The target is a DUF503 domain-containing protein from a Chloroflexota bacterium, or possibly one domain of it: MVVGTCELIFQLPENHSLKGKRQVSRSIVQQIRNRFNVSVAEVAALDRWQILSIGVTCATNDSRHANEVMSKVVDFAEDHNGGAVLHQHHIEILST

The starting binder is a 94-residue helical minibinder: SRREREIVLGPTRELARARRESSDPKIREGAAFVERLLEALERGEPLDPVLILALQIAMQIALEAMEDNEELERAYRELERRAERLRRRRRRAQ

Predicted complex (target, then binder):
């Protein structure tokens, strides 16, 4: 089994509430879920209203495919973020 | 450590077993994925951050679909706490 993960770290410089952050998070999560065959959830920084961390994972039998999927997720998130700024991303692929 | 592994692995394994009994094929598939992640974690030392993140994501999704299971919610919260500690240690080591 090959496990891919991607952590997407967004900044929300004009957001001033946890309610506003949750709206952006739900939008990004749902758009990624709709476009890709991956599992997606908000995973960290729950007490920060200007930082949003979204985790993405997939399982496959091909490391090249896992990396390709995660790279496409990053490209998509850069274009479909509802006003959030994708600040960092971290892709890891593990063969188990 | 072995204790950290049991804190994460025990409750998560119970959640996966319970969800393997679901009538929903997608839930059964997700539970099977969780069980494979657990098997991989049991082989590794230290707990692999990739597997921990994958597990946290899968469990968060499972809890979004659930209602009123306090034991499993407790297990998820413990997993979330462990995952956050591992992320903080990794950031400091860099």

The site is mostly the face of a β-sheet. Target V3, V40 and L94 offer hydrophobic surface, T5, S39 and T57 are small and polar, and E7 and E92 are acidic. The site also takes in a loop at V43 to A45 and the helical residue R33. The binder meets it with helices 2, 3 and 4.

All the structures and binding outcomes here are computed, and none is measured. Each variant is compared with its parent, the best design up to that point.

## Variant 1: L51Y and L53Q

The L51Y and L53Q variant is predicted to bind far less avidly than the parent. In binder helix 3, L51 rests against target V3 and L94, while L53 grazes T5 and E7. The variant has no reliable modelled placement. Tyrosine may crowd its patch and glutamine may be too polar, but their effects cannot be separated.

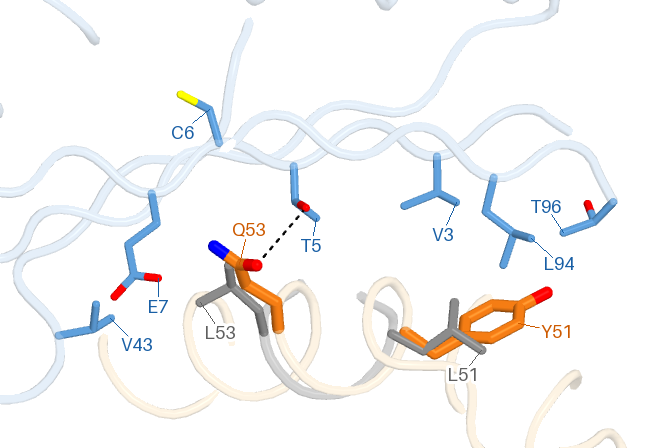
L51Y and L53Q near target V3, T5, E7 and L94, with old side chains gray, new ones orange and target residues blue. Throughout, dashed lines are the polar contacts of just the one model drawn; some don't hold up in repeat predictions, and the text doesn't count them.

## Variant 2: L37Q and A40S

For L37Q with A40S, predicted affinity is severely compromised. These helix 2 residues originally touch target V3 and T96, respectively, and the new complex is too uncertain to interpret. Both substitutions add polarity, which is usually costly where a side chain must shed water without gaining a hydrogen bond.

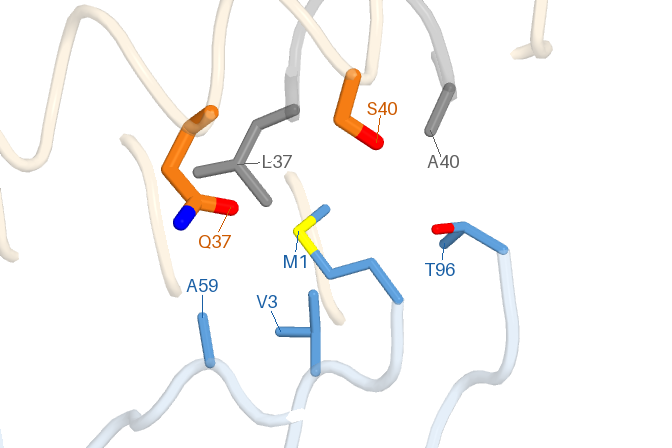
L37Q and A40S near target M1, V3 and T96.

## Variant 3: L37K

Judged against the parent, L37K gives greatly diminished predicted binding. No trustworthy arrangement replaces the leucine's contact with target V3. This single substitution suggests that a charge is unwelcome beside that valine, and the earlier glutamine result also fits a preference for hydrocarbon.

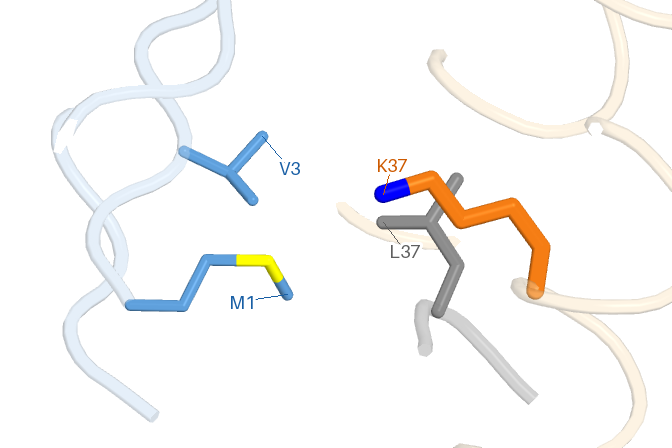
L37K beside target M1 and V3.

## Variant 4: F33T and L53T

F33T with L53T looks like a big step backward in predicted binding. Binder F33, in helix 2, covers target T57 and A59, and L53 lightly brushes T5 and E7. The variant docks with no certainty. Two smaller, more polar side chains probably cover the sheet poorly, though either could be responsible.

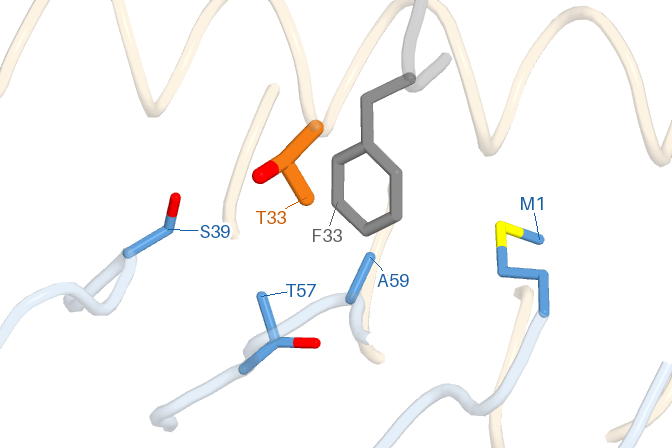
F33T near target T57 and A59.

## Variant 5: D48E and R87V

For D48E with R87V, the predicted verdict is a badly impaired binder, with no dependable docking position. Binder loop residue D48 touches target L94, while R87 in helix 4 forms a salt bridge with target E7 and contacts A44. Valine cannot make that bridge, a plausible cost, but the longer acid at 48 may also contribute.

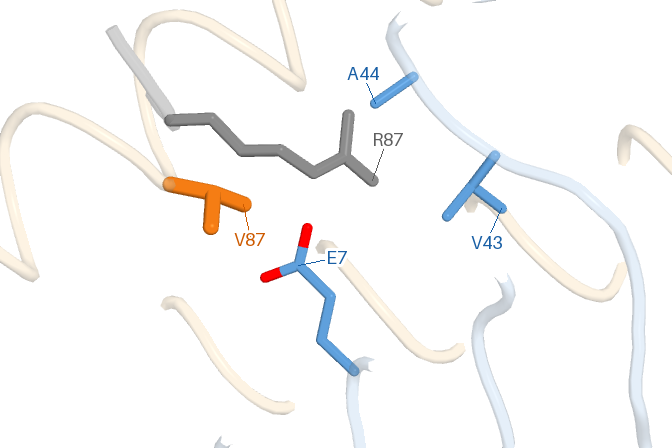
R87V near target E7 and A44.

## Variant 6: I57L and R90N

The I57L and R90N variant is expected to bind much more weakly than the parent. Binder I57, central in helix 3, fits against target S39, V40, G55, V56 and T57, and binder R90 pairs with target E7. The variant's placement is unresolved. Leucine branches differently from isoleucine and asparagine lacks arginine's charge, so shape, charge or both may matter.

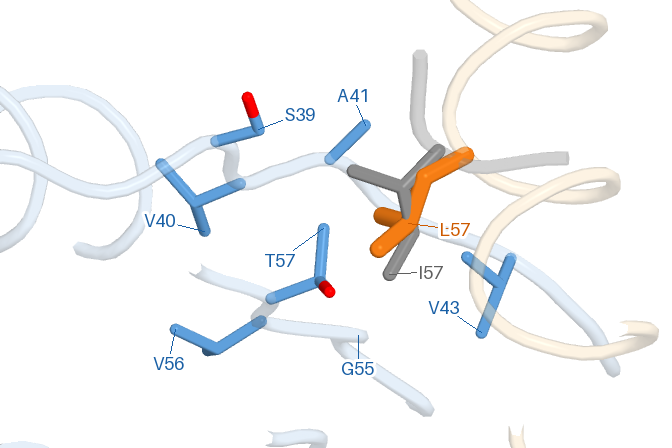
I57L among target S39, V40, G55, V56 and T57.

## Variant 7: I57K and I61L

With I57K and I61L, predicted affinity falls sharply, and again no convincing complex emerges. Binder I61 originally lies one helical turn beyond I57, against target S39 and V40. Burying a lysine at 57 is probably expensive, although the leucine's share is unknown.

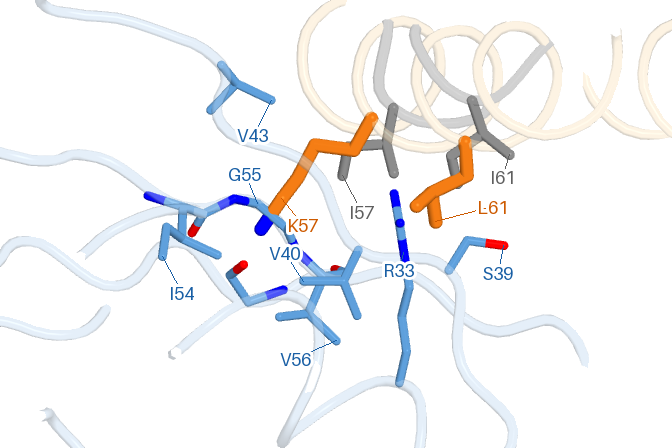
I57K and I61L near target S39, V40 and G55, with the variant laid onto the parent's pose.

## Variant 8: R82V

Relative to the parent, R82V confers improved predicted binding. Neither arginine nor valine at this helix 4 position keeps in touch with the target, and the salt bridge from binder R90 to target E7 disappears. The contacts do not explain the gain. R82V is carried forward.

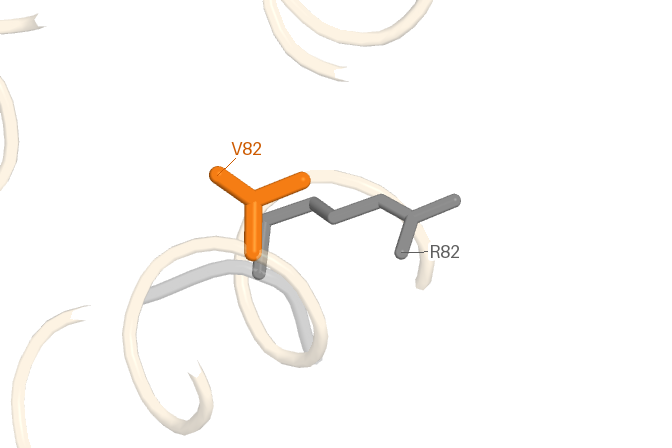
R82V, with no target residue close enough to draw.

## Variant 9: I61Q

I61Q looks like a wash in predicted binding. The parent's isoleucine touches target S39. Glutamine keeps that contact and hydrogen-bonds to target R33 and the backbone of V40, while binder L53 settles against target E7. The new bonds may only repay the cost of taking an amide out of water. The parent stays.

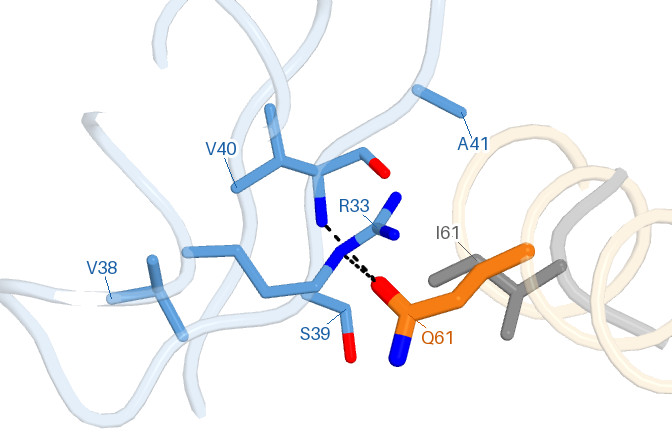
I61Q near target R33, S39 and V40.

## Variant 10: E64D

The computed verdict on E64D is an impaired binder. In the parent, E64 of helix 3 forms a salt bridge with target R33, whereas aspartate makes no lasting contact. The charge is the same, but the side chain is one methylene shorter, which apparently leaves the arginine out of reach.

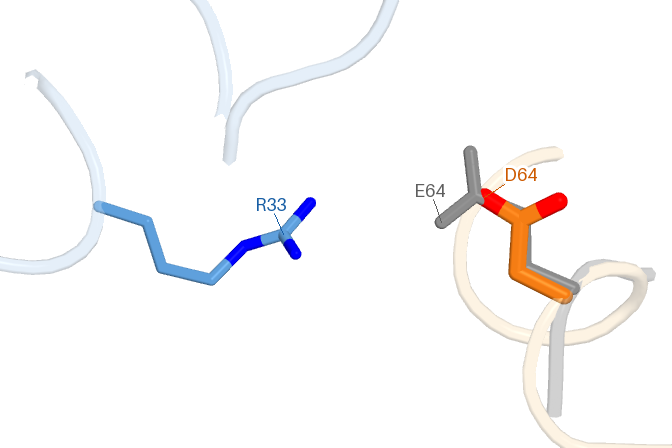
E64D and target R33.

## Variant 11: L53F

The L53F variant is predicted to bind more avidly than the parent. Leucine here touches target T5 and V43, and phenylalanine extends that reach to E7 and G55. Glycine has no side chain, so it plausibly leaves room that a flat ring can fill. Elsewhere, binder L51 gains contact with target T96, binder I61 with target V40, and binder R91 forms a salt bridge with target E7. L53F is carried forward.

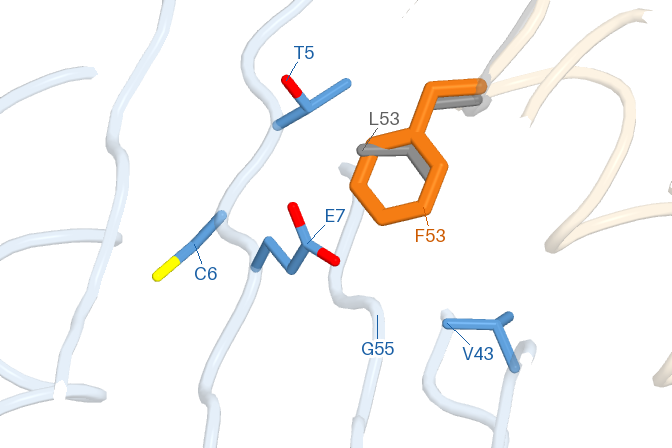
L53F among target T5, E7, V43 and G55.

## Variant 12: F53E and R87E

For F53E with R87E, predicted affinity is heavily compromised. The new E53 hydrogen-bonds to target T5, but gives up the ring's wider coverage and brings negative charge close to target E7. Binder positions 87 and 91 both lose their salt bridges to E7. Binder R91 also leaves target H90, and binder A54 leaves target T57. Repulsion and lost packing probably combine, though neither substitution is isolated.

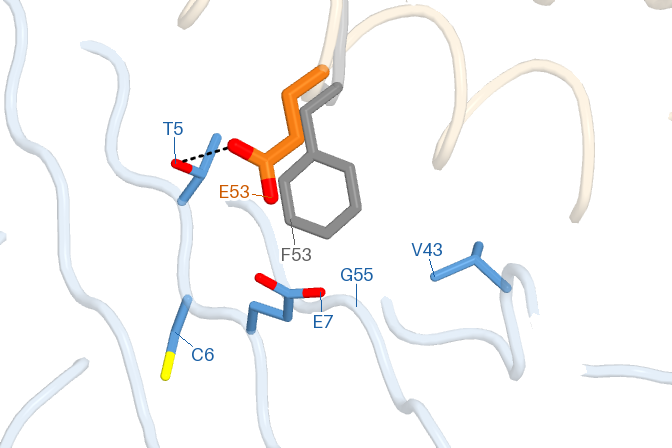
F53E near target T5, E7, V43 and G55.

## Variant 13: I61Q and E84F

Against the parent, I61Q with E84F confers better predicted binding. Where isoleucine touched target S39 and V40, glutamine contacts S39 and again hydrogen-bonds to target R33 and the V40 backbone. In binder helix 4, E84 only skims target A44, and F84 has no persistent contact. I61Q alone was neutral in an earlier parent, so the gain could come from E84F, the pairing or the new background. Both are carried forward.

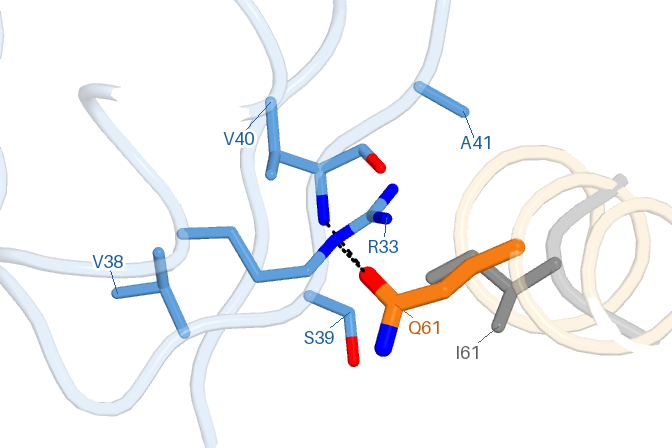
I61Q beside target R33, S39 and V40.

## Variant 14: A18V

A18V seems to make little difference to predicted binding. Neither residue at this helix 1 position engages the target. Binder F33 loses its contacts with target T57 and A59, and binder L37 loses target V3, so those contacts evidently can loosen without a clear penalty. The parent is retained.

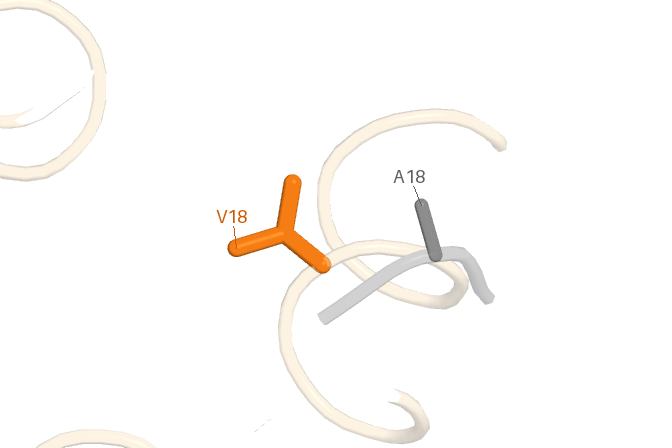
A18V, with the parent laid onto the new pose and no target residue close enough to draw.

## Variant 15: L51I and A58H

L51I with A58H yields a weaker binder in the prediction. Binder L51 spans target V3, L94 and T96, but isoleucine keeps only L94. In the same helix, histidine reaches target S39, which A58 did not. Binder F33 gains target M1 and V3, and binder D48 gains target L94. Poorer coverage at 51 is a reasonable explanation, but the bulkier histidine may also disturb the fit.

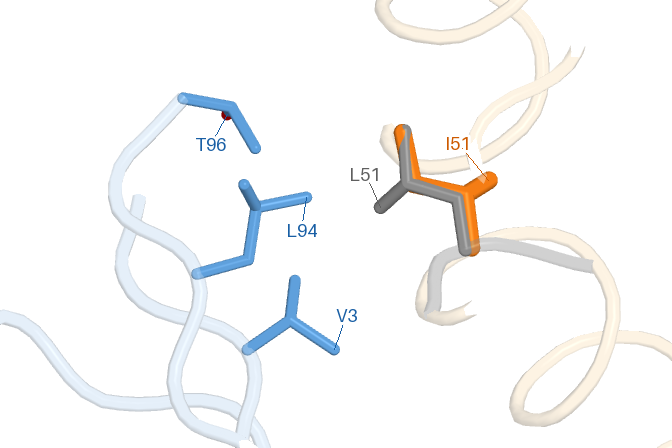
L51I near target V3, L94 and T96.

## Variant 16: P49V

The P49V variant is expected to bind less avidly than the parent. Neither side chain holds a target contact, so the interface offers no explanation. Proline often suits the start of a helix, and here it may help position binder helix 3.

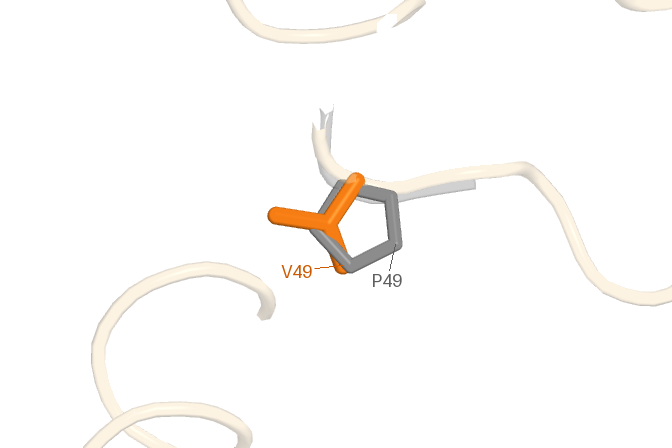
P49V, with no target residue close enough to draw.

## Variant 17: E64D and R85E

For E64D with R85E, predicted affinity is reduced. Binder position 64 again loses its salt bridge to target R33, and the aspartate merely brushes target A41. Position 85, in helix 4, stays clear of the target with either charge. This agrees with E64D alone and leaves the effect of R85E unknown.

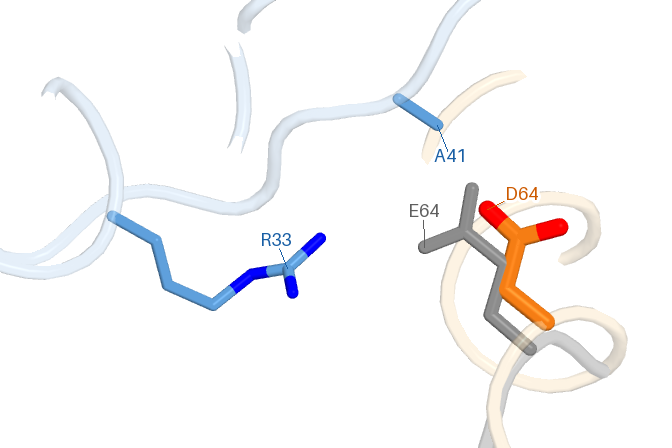
E64D near target R33 and A41.

## Variant 18: A40T and R91L

Compared with the parent, A40T with R91L confers diminished predicted binding. Threonine keeps the alanine's contact with target T96, but binder L51 loses its own, while binder D48 gains target L94. Leucine at 91 gives up both the salt bridge to target E7 and the contact with H90. The lost bridge is a likely cost, though crowding by threonine remains possible.

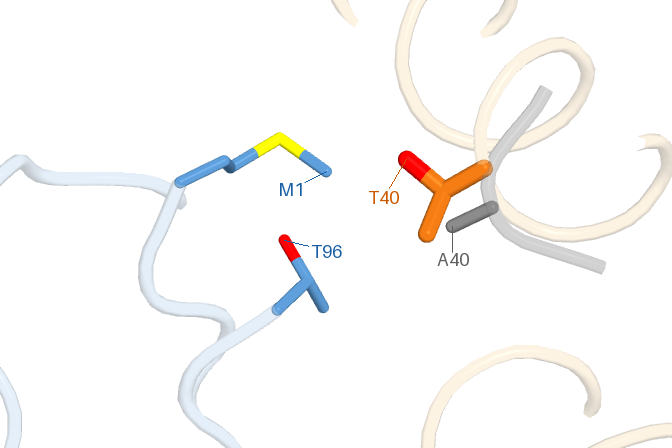
A40T near target M1 and T96.

## The final design

The best design is variant 13, which carries L53F, I61Q, R82V and E84F: SRREREIVLGPTRELARARRESSDPKIREGAAFVERLLEALERGEPLDPVLIFALQIAMQQALEAMEDNEELERAYRELERVAFRLRRRRRRAQ

It is predicted to bind far better than the starting binder, with a confidently modelled interface.

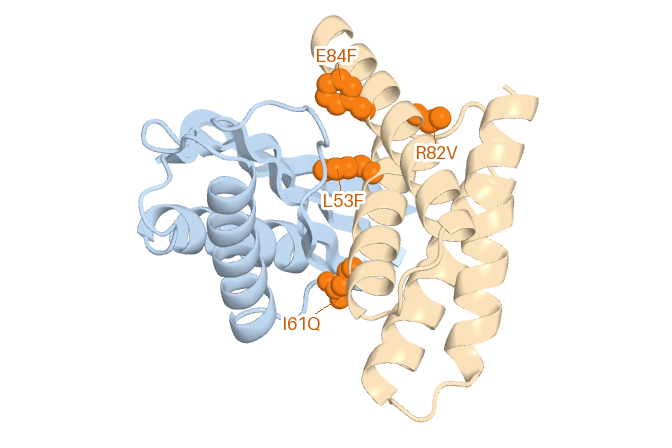
The final complex, with the target pale blue, the binder pale orange and side chains that differ from the start as orange spheres.

The predictions favor hydrophobic coverage of the target's sheet. Binder I57 sits centrally over target V40 and G55 to T57, L51 spans target V3, L94 and T96, and F53 covers target T5 and V43. In helix 2, they favor keeping F33, L37 and a small residue at 40. Of these positions, only 37 and 53 were changed alone, so the other preferences are less certain.

Around that core, they favor long polar side chains with matching partners. Binder E64 reaches target R33, and Q61 hydrogen-bonds to R33 and the V40 backbone, though isoleucine did about as well there in the direct comparison. Binder Q56, never varied, bonds to the backbone of target V43. Binder R87 and R91 pair with target E7, and R90 with target E92. Away from the interface, valine at 82 and proline at 49 are preferred for reasons the contacts do not show.

The predictions argue against charged or strongly polar residues in the hydrophobic core, acids facing target E7, removing the arginines that pair with it, and shortening the glutamate that reaches target R33.